# Reshaping a nanobody against ferroxidase

Our target was a ferroxidase with this sequence: MPNFSEETLVNTLNEILEAELSGVVRYTHYSLMIAGPHRIPLVEFMKAQAVESLDHAQQVGEILTGFGGHPSTKIATVEETYEHGIGKILQESVDHERHAIGLYQNLLSLVEGHSVFLEEFSRNQISTEEQHQLELQKMLRDFG

Our starting binder was this nanobody: EVQLVESGGGLVQAGGSLRLSCVASGITISGRFMAWYRQPPGNERDWVATIIGRRTLYADSVKGRFTVSRDNAKNTLYLQMNSLEPEDTATYYCWDFATEIWGQGTLVTVSS

Computed backbone of the complex, before any changes:
């Protein structure tokens, strides 16, 4: 049996849910702000990131409600910086993905050795978010 | 000097296939944010497809018919175009996000 309480698990999952929902807001916002020549490919990339964030929020939500948890209606803070430069937007995206990785790593630490399902979920999400971070970091380096 | 050189365009009948190539020099394309655009005769340049790392994105009008890919060993970006329609007639351009450099374009004509 797991050593973690269901309350702790639900709270951890809700923190992730709130962050993933903030990703929907963040990337939708960026997709609307991007201007300049040939903006369409970057706009489409940001829209795709928003859709994926929503999918991850739904997956986390299904898990936490499966444990009888109540899904949070809060959204983690998206700071309005009014910074519209592509390099700044990419840096903010990298920072967001790094934060998300940290949250999934906390989940993994909580469940490792106690639940094959939750371990596999956690590792899958970490792998996905790490790939997103690598993509963004490459874009940021290539920008400058 | 960064250069992108497209090739593989030509005349093809509706329903046919073509593979376009974009050979890069002055940059290494591995993992880069790159795109294909097309400019139909008398119209503006339209986005077609994007590749970032292994992720690909497509305009709705080509989704399911076109596939973007790259061969890092040949430093070449590809656009595989299947089930071509007369509306796909355009000059196709390769584009690099970071340098904002375009290729010269390659003409694709799809006959009805």
């Amino acid at each position: 049996m797991p050593n973690f309480s269901e309350e702790t698990l639900v709270n951890t999952l809700n923190e992730i849910l709130e962050a993933e929902l903030s990703g929907v807001v963040r990337y939708t916002h960026y997709s609307l702000m991007i201007a300049g020549p040939h903006r369409i490919p970057l706009v489409e990339f940001m829209k795709a990131q928003a859709v994926e964030s929503l999918d991850h929020a739904q997956q986390v939500g299904e898990i936490l409600t499966g444990f009888g948890g109540h899904p949070s209606t809060k959204i983690a803070t998206v700071e309005e910086t009014y910074e519209h430069g592509i390099g700044k937007i990419l840096q903010e995206s990298v920072d967001h993905e790094r934060h998300a990785i940290g949250l999934y790593q906390n989940l993994l630490s909580l469940v490792e050795g106690h639940s094959v399902f939750l371990e596999e979920f956690s590792r899958n999400q970490i792998s996905t978010e790490e790939q997103h971070q690598l993509e963004l970091q490459k874009m940021l380096r290539d920008f400058g | 000097e960064v250069q992108l050189v497209e090739s593989g365009g030509g005349l093809v009948q509706a329903g046919g296939s073509l593979r376009l190539s974009c050979v890069a020099s002055g940059i290494t394309i591995s993992g880069r944010f790159m795109a294909w655009y097309r400019q139909p005769p008398g119209n503006e340049r339209d986005w077609v497809a994007t590749i970032i790392g292994r992720r690909t994105l497509y305009a709705d009008s080509v989704k399911g018919r076109f596939t973007v890919s790259r061969d890092n060993a040949k430093n070449t970006l590809y656009l595989q175009m299947n089930s071509l329609e007369p509306e796909d007639t355009a000059t196709y351009y390769c584009w690099d996000f970071a340098t904002e450099i375009w290729g010269q374009g390659t003409l694709v004509t799809v006959s009805s």

The site was largely helical. One stretch of the target offered His38, in a loop, followed by Pro41, Leu42, Phe45 and Glu52. Another ran from Gln131 through Glu135 and Met139 to Asp142 and Phe143. Residues are numbered sequentially along each chain, not by an antibody scheme.

None of these binders was made or tested, so every structure and binding effect is a prediction. Each step began from the best design so far and was compared with it.

## Step 1: glycine 53 to leucine, arginine 55 to threonine, phenylalanine 97 to leucine

Together, these were predicted to improve binding, and all were kept. In CDR2, Leu53 reached the target's Leu134, Glu135 and Lys138, where glycine had held nothing steadily. Thr55 gave up arginine's salt bridges to target Glu52 and Glu135, but hydrogen-bonded to Glu135 through both backbone and side chain. In CDR3, Leu97 lost phenylalanine's hydrophobic contacts. The CDR2 gains may have outweighed the losses, though no substitution was isolated.

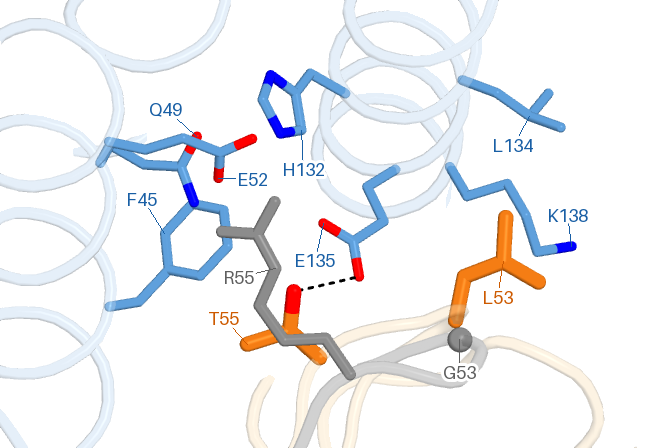
Arginine 55 to threonine and glycine 53 to leucine near target Phe45, Leu134, Glu135 and Lys138, with old side chains gray, new ones orange and target residues blue. Each close-up shows one of several predicted models, with close polar atoms joined by dashes; the text counts only contacts that most of the models share.

## Step 2: phenylalanine 33 to isoleucine

The predicted effect was strongly negative, and phenylalanine stayed. Its ring, in CDR1, had rested against the target's Pro41, Leu42, Phe45 and Met139. With isoleucine, the binder could not be placed reliably. A smaller, branched side chain probably could not span that hydrophobic patch.

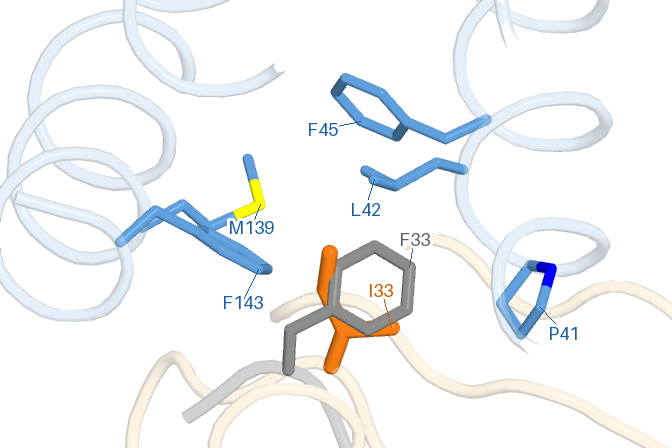
Phenylalanine 33 to isoleucine beside target Pro41, Leu42, Phe45 and Met139.

## Step 3: phenylalanine 33 to leucine, arginine 54 to lysine, alanine 98 to leucine

This combination was expected to hurt binding badly and was dropped. Arg54 in CDR2 had touched target Gln131, and Ala98 in CDR3 target Asp142, but the new complex was too uncertain to interpret. Losing the ring at 33 was a plausible cause, though the other substitutions may have contributed.

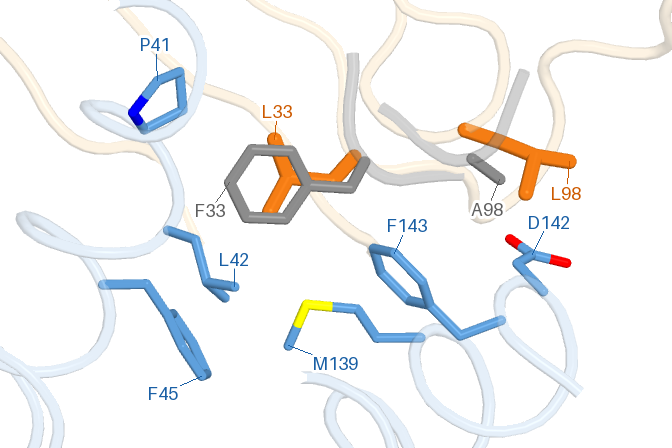
Phenylalanine 33 to leucine and alanine 98 to leucine near target Pro41, Met139 and Asp142.

## Step 4: arginine 54 to tyrosine

Here came a large predicted gain, and tyrosine was carried forward. It preserved arginine's contact with target Gln131 and the backbone hydrogen bond to Glu135, while also lying against Glu135. The binder's Leu53 added its own backbone bond to that glutamate, suggesting that the whole loop had settled more closely.

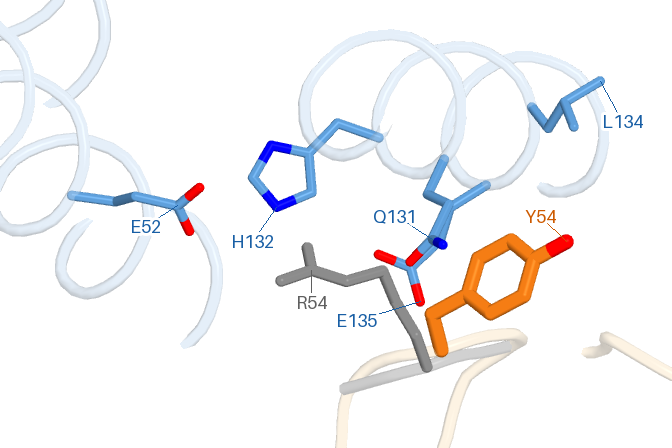
Arginine 54 to tyrosine beside target Gln131 and Glu135.

## Step 5: alanine 35 to valine

This design ranked better and became the best design so far. Both CDR1 side chains touched target Pro41, and valine's extra methyl groups probably fitted the proline ring more snugly. Elsewhere, the binder's Tyr54 reached target Leu134, while its Trp95 left Pro41.

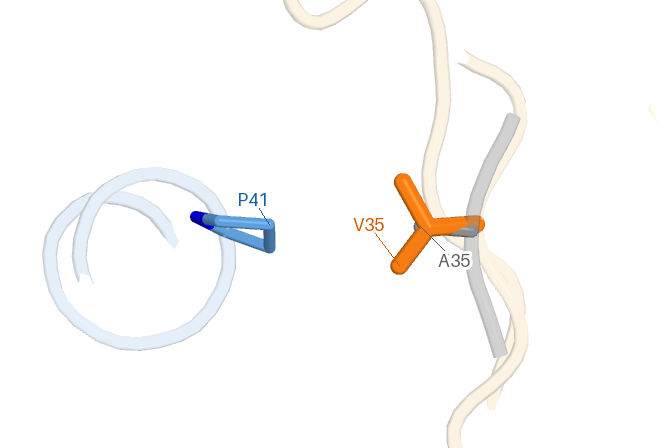
Alanine 35 to valine against target Pro41.

## Step 6: phenylalanine 33 to tyrosine

The added hydroxyl was predicted to impair binding severely, so it was rejected. Tyr33 hydrogen-bonded to the target backbone at Pro41 and Leu42, but lost Phe45, and the binder's Arg32 lost its salt bridge to target Asp142. Accommodating a polar group in this hydrophobic patch apparently disturbed the surrounding fit.

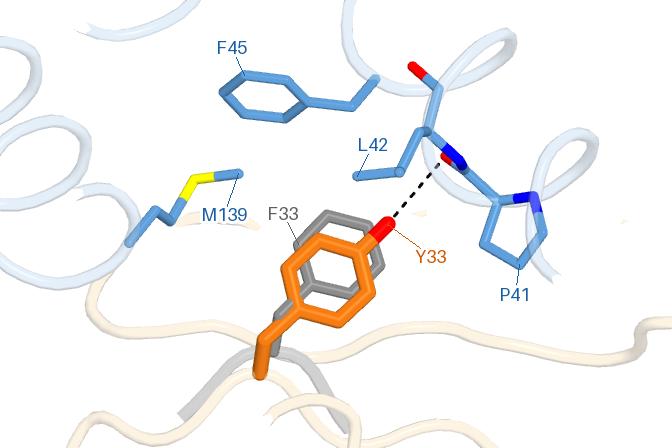
Phenylalanine 33 to tyrosine among target Pro41, Leu42, Phe45 and Met139.

## Step 7: tyrosine 54 to arginine

Predicted binding was essentially unchanged, and tyrosine remained. Arginine gave up side-chain contact with target Leu134 and Glu135, but reached His132 and formed a salt bridge with Glu52. Before step 4 it had lacked that bridge, which may explain why it could now match tyrosine.

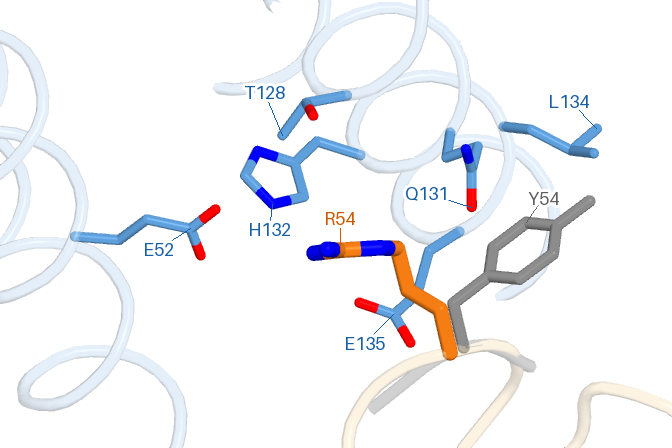
Tyrosine 54 to arginine near target Glu52, His132, Leu134 and Glu135.

## Step 8: glycine 31 to glutamate, tyrosine 54 to valine, leucine 97 to aspartate

The result was a large predicted loss, and none was kept. Glu31 in CDR1 gained a salt bridge to target Lys138, but Val54 no longer covered Leu134 or Glu135. Asp97 put a charge against target Phe143, which leucine had by now reached. The binder's Phe33 also lost target Phe45, so the new bridge came with poorer packing.

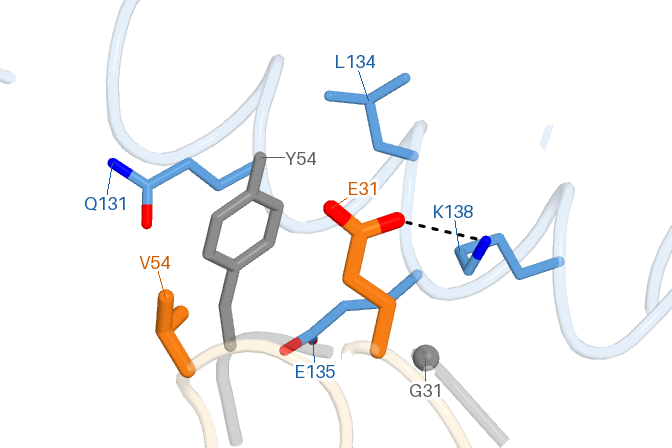
Tyrosine 54 to valine and glycine 31 to glutamate near target Leu134, Glu135 and Lys138.

## Step 9: glycine 31 to aspartate, leucine 53 to tryptophan, leucine 97 to asparagine

These ranked far worse and were discarded. No dependable binding geometry emerged. Tryptophan might have crowded leucine's place beside target Leu134 and Lys138, or asparagine might have suited Phe143 poorly, but the cause stayed unresolved.

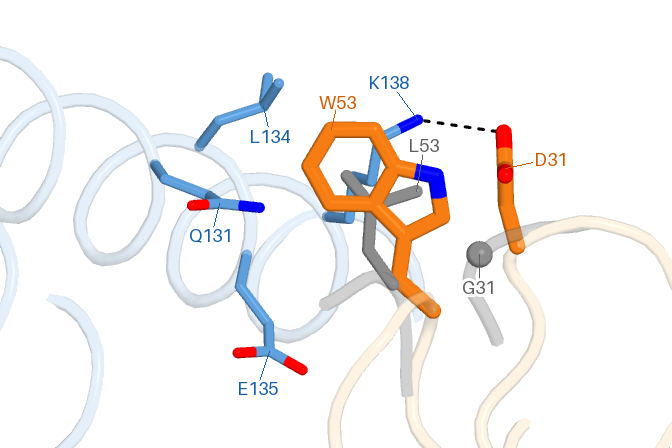
Leucine 53 to tryptophan and glycine 31 to aspartate near target Leu134, Glu135 and Lys138.

## Step 10: valine 35 to alanine, isoleucine 52 to valine, tyrosine 54 to serine

Shrinking these side chains was expected to hurt considerably, and the larger ones stayed. Ala35 still touched target Pro41. In CDR2, however, Val52 lost target Glu135 and Ser54 only grazed it. Backbone bonds from binder positions 53, 54 and 55 to that glutamate disappeared, suggesting that side-chain bulk had helped seat the loop.

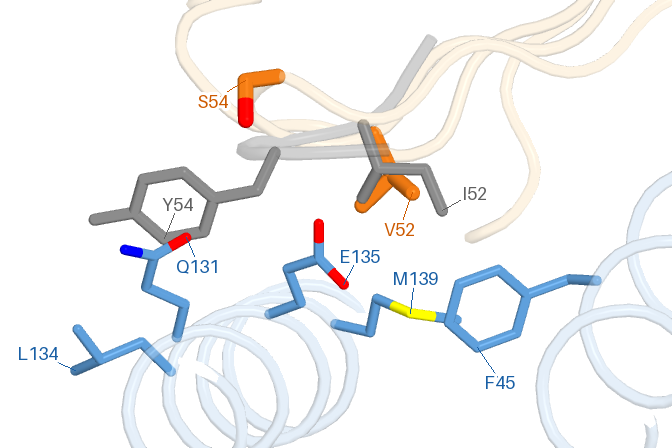
Isoleucine 52 to valine and tyrosine 54 to serine near target Phe45, Glu135 and Met139.

## Step 11: threonine 50 to proline, leucine 57 to valine, leucine 97 to valine

The predicted effect was sharply negative, and the set was abandoned. In CDR2, Pro50 only skimmed target Pro41, as threonine had, while Val57 lost leucine's hold on Phe45. Val97 gained target His38 and Pro41, but the binder's Phe33 also left Phe45. Uncovering that ring may have mattered, as may proline's constraint on the backbone.

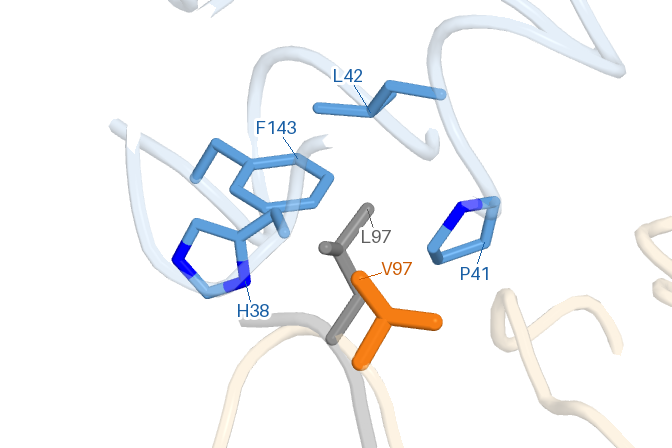
Leucine 97 to valine near target His38, Pro41 and Phe143.

## Step 12: threonine 55 to proline

Proline was predicted to impair binding greatly and was not retained. Threonine had leaned on target Phe45 and hydrogen-bonded to Glu135. Proline, with neither a hydroxyl nor a backbone NH, lost those bonds and merely brushed Phe45. The neighbouring binder residues Ile52 and Tyr54 also lost contacts, consistent with a distorted loop.

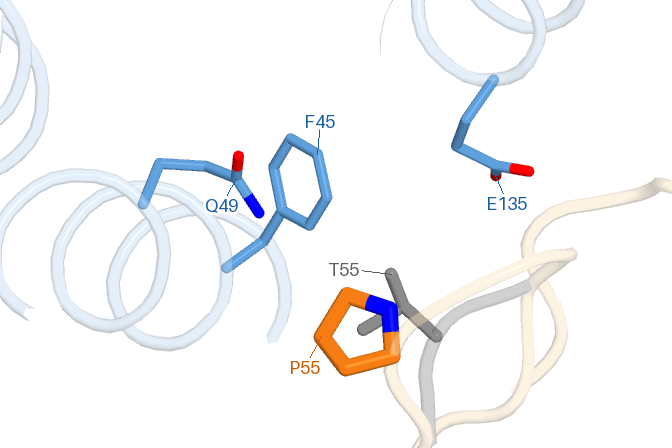
Threonine 55 to proline near target Phe45, Gln49 and Glu135.

## Step 13: arginine 32 to tyrosine, tryptophan 95 to glutamine, leucine 97 to histidine

A steep predicted loss ruled these out. Arg32 in CDR1 had paired with target Asp142, while Trp95 and Leu97 in CDR3 had touched His38 and Phe143. Tyrosine could not replace the charge, but without a trustworthy model of the complex, blame could not be assigned.

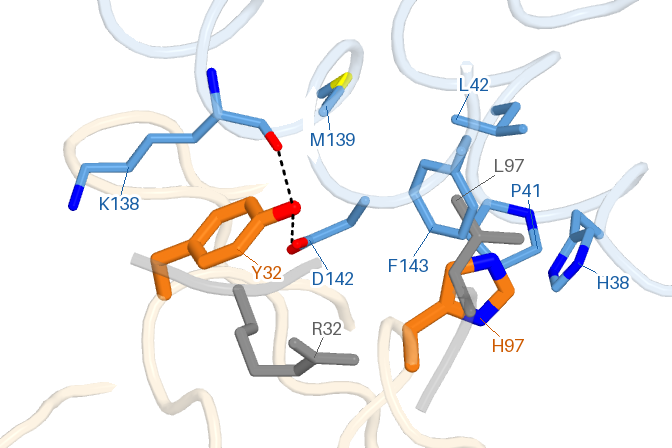
Leucine 97 to histidine and arginine 32 to tyrosine near target His38, Asp142 and Phe143.

## Step 14: arginine 32 to tyrosine, isoleucine 52 to leucine, tyrosine 54 to glycine

This variant ranked much worse and was set aside. Its position on the target was uncertain. It removed the charge facing target Asp142, reshaped the side chain against Phase45's hydrophobic patch, and deleted the ring beside Glu135. Any of these could have contributed.

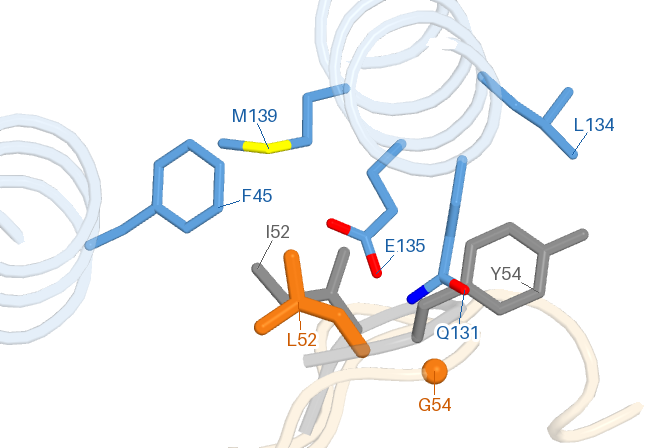
Isoleucine 52 to leucine and tyrosine 54 to glycine near target Phe45, Glu135 and Met139.

## Step 15: threonine 50 to valine

The predicted effect was neutral, so threonine stayed. Valine, similar in shape but nonpolar, made firmer contact with target Pro41, while the binder's Leu57 lost target Ala48. This position seemed to tolerate either side chain.

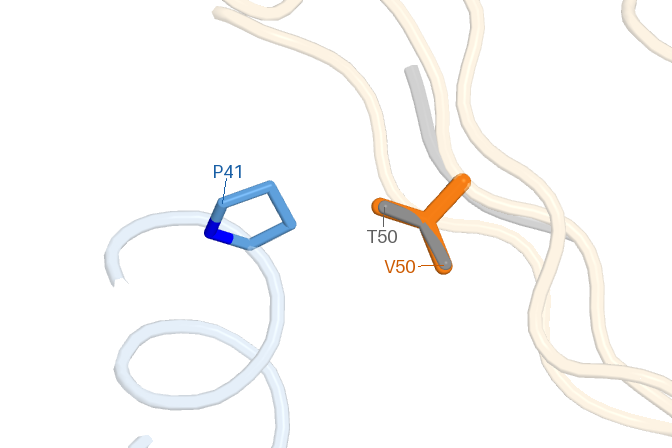
Threonine 50 to valine beside target Pro41.

## Step 16: leucine 53 to tyrosine, tyrosine 54 to arginine, tryptophan 95 to threonine

These were expected to help binding, and all were adopted. Tyr53 kept leucine's contacts with target Leu134, Glu135 and Lys138. Arg54 bridged to target Glu52 and lay along Gln131, His132 and Glu135. Thr95 gave up tryptophan's contact with target His38, yet the binder's Phe33 and Ala98 reached Phe143, and its Leu97 reached Pro41. Removing bulk may have let them settle, though arginine had been neutral alone and the credit could not be divided.

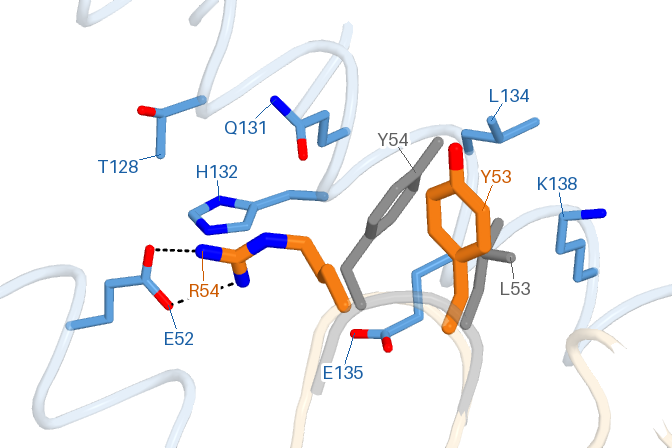
Tyrosine 54 to arginine and leucine 53 to tyrosine near target Glu52, Leu134, Glu135 and Lys138.

## Step 17: tyrosine 53 to glycine

Removing the side chain brought a predicted loss, and tyrosine was retained. Glycine left target Leu134 and Lys138 uncovered and scarcely met Glu135. The binder's Thr55 also lost its Phe45 contact and backbone bond to Glu135 on the target, so the ring probably steadied its neighbours too.

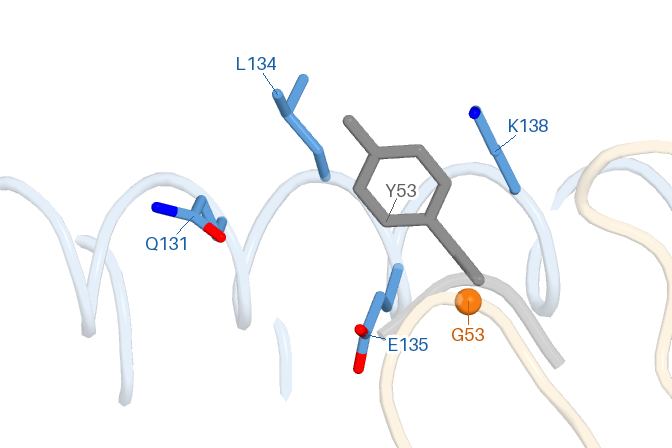
Tyrosine 53 to glycine near target Leu134, Glu135 and Lys138.

## Step 18: arginine 54 to glycine, leucine 97 to tyrosine, alanine 98 to glycine

The combination was predicted to impair binding heavily and was rejected. Gly54 kept only the backbone bond to target Glu135, and Gly98 lost Asp142 and nearly all contact with Phe143. Tyr97 preserved leucine's contacts and added a hydrogen bond to the backbone of target His38, apparently too little to offset the missing side chains.

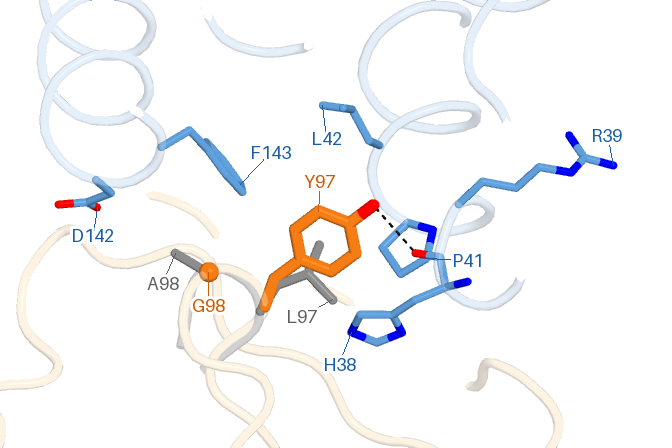
Leucine 97 to tyrosine and alanine 98 to glycine near target His38, Asp142 and Phe143.

## The final design

The best design overall came from step 16: EVQLVESGGGLVQAGGSLRLSCVASGITISGRFMVWYRQPPGNERDWVATIIYRTTLYADSVKGRFTVSRDNAKNTLYLQMNSLEPEDTATYYCTDLATEIWGQGTLVTVSS

It ranked far better than the start, with a confidently predicted interface. It differed at Val35, Tyr53, Thr55, Thr95 and Leu97, with position 54 back at its original arginine.

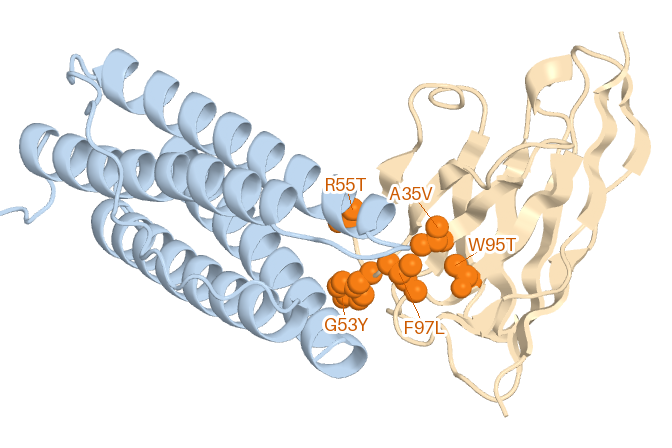
The final complex, with the target pale blue, the binder pale orange and side chains that differ from the start as orange spheres.

## What this target wants

The predictions favored a hydrophobic centre over the target's Pro41, Leu42, Phe45 and Met139. The binder supplied phenylalanine at 33 and valine at 35, supported by Ile52, Leu57 and the framework's Tyr37 and Trp47. Position 33 tolerated neither isoleucine nor an added hydroxyl.

They also favored a CDR2 backbone hydrogen-bonded to target Glu135, with leucine or tyrosine at 53, tyrosine or a salt-bridging arginine at 54, and threonine at 55. At the other edge, the best design kept Arg32 against target Asp142, and Leu97 and Ala98 against Phe143, although those positions were never varied alone. Position 95 did not need a large ring.

The predictions argued against proline at 55, against stripping the side chains from 53 and 54, and against trading hydrophobic fit for a new hydrogen bond or salt bridge.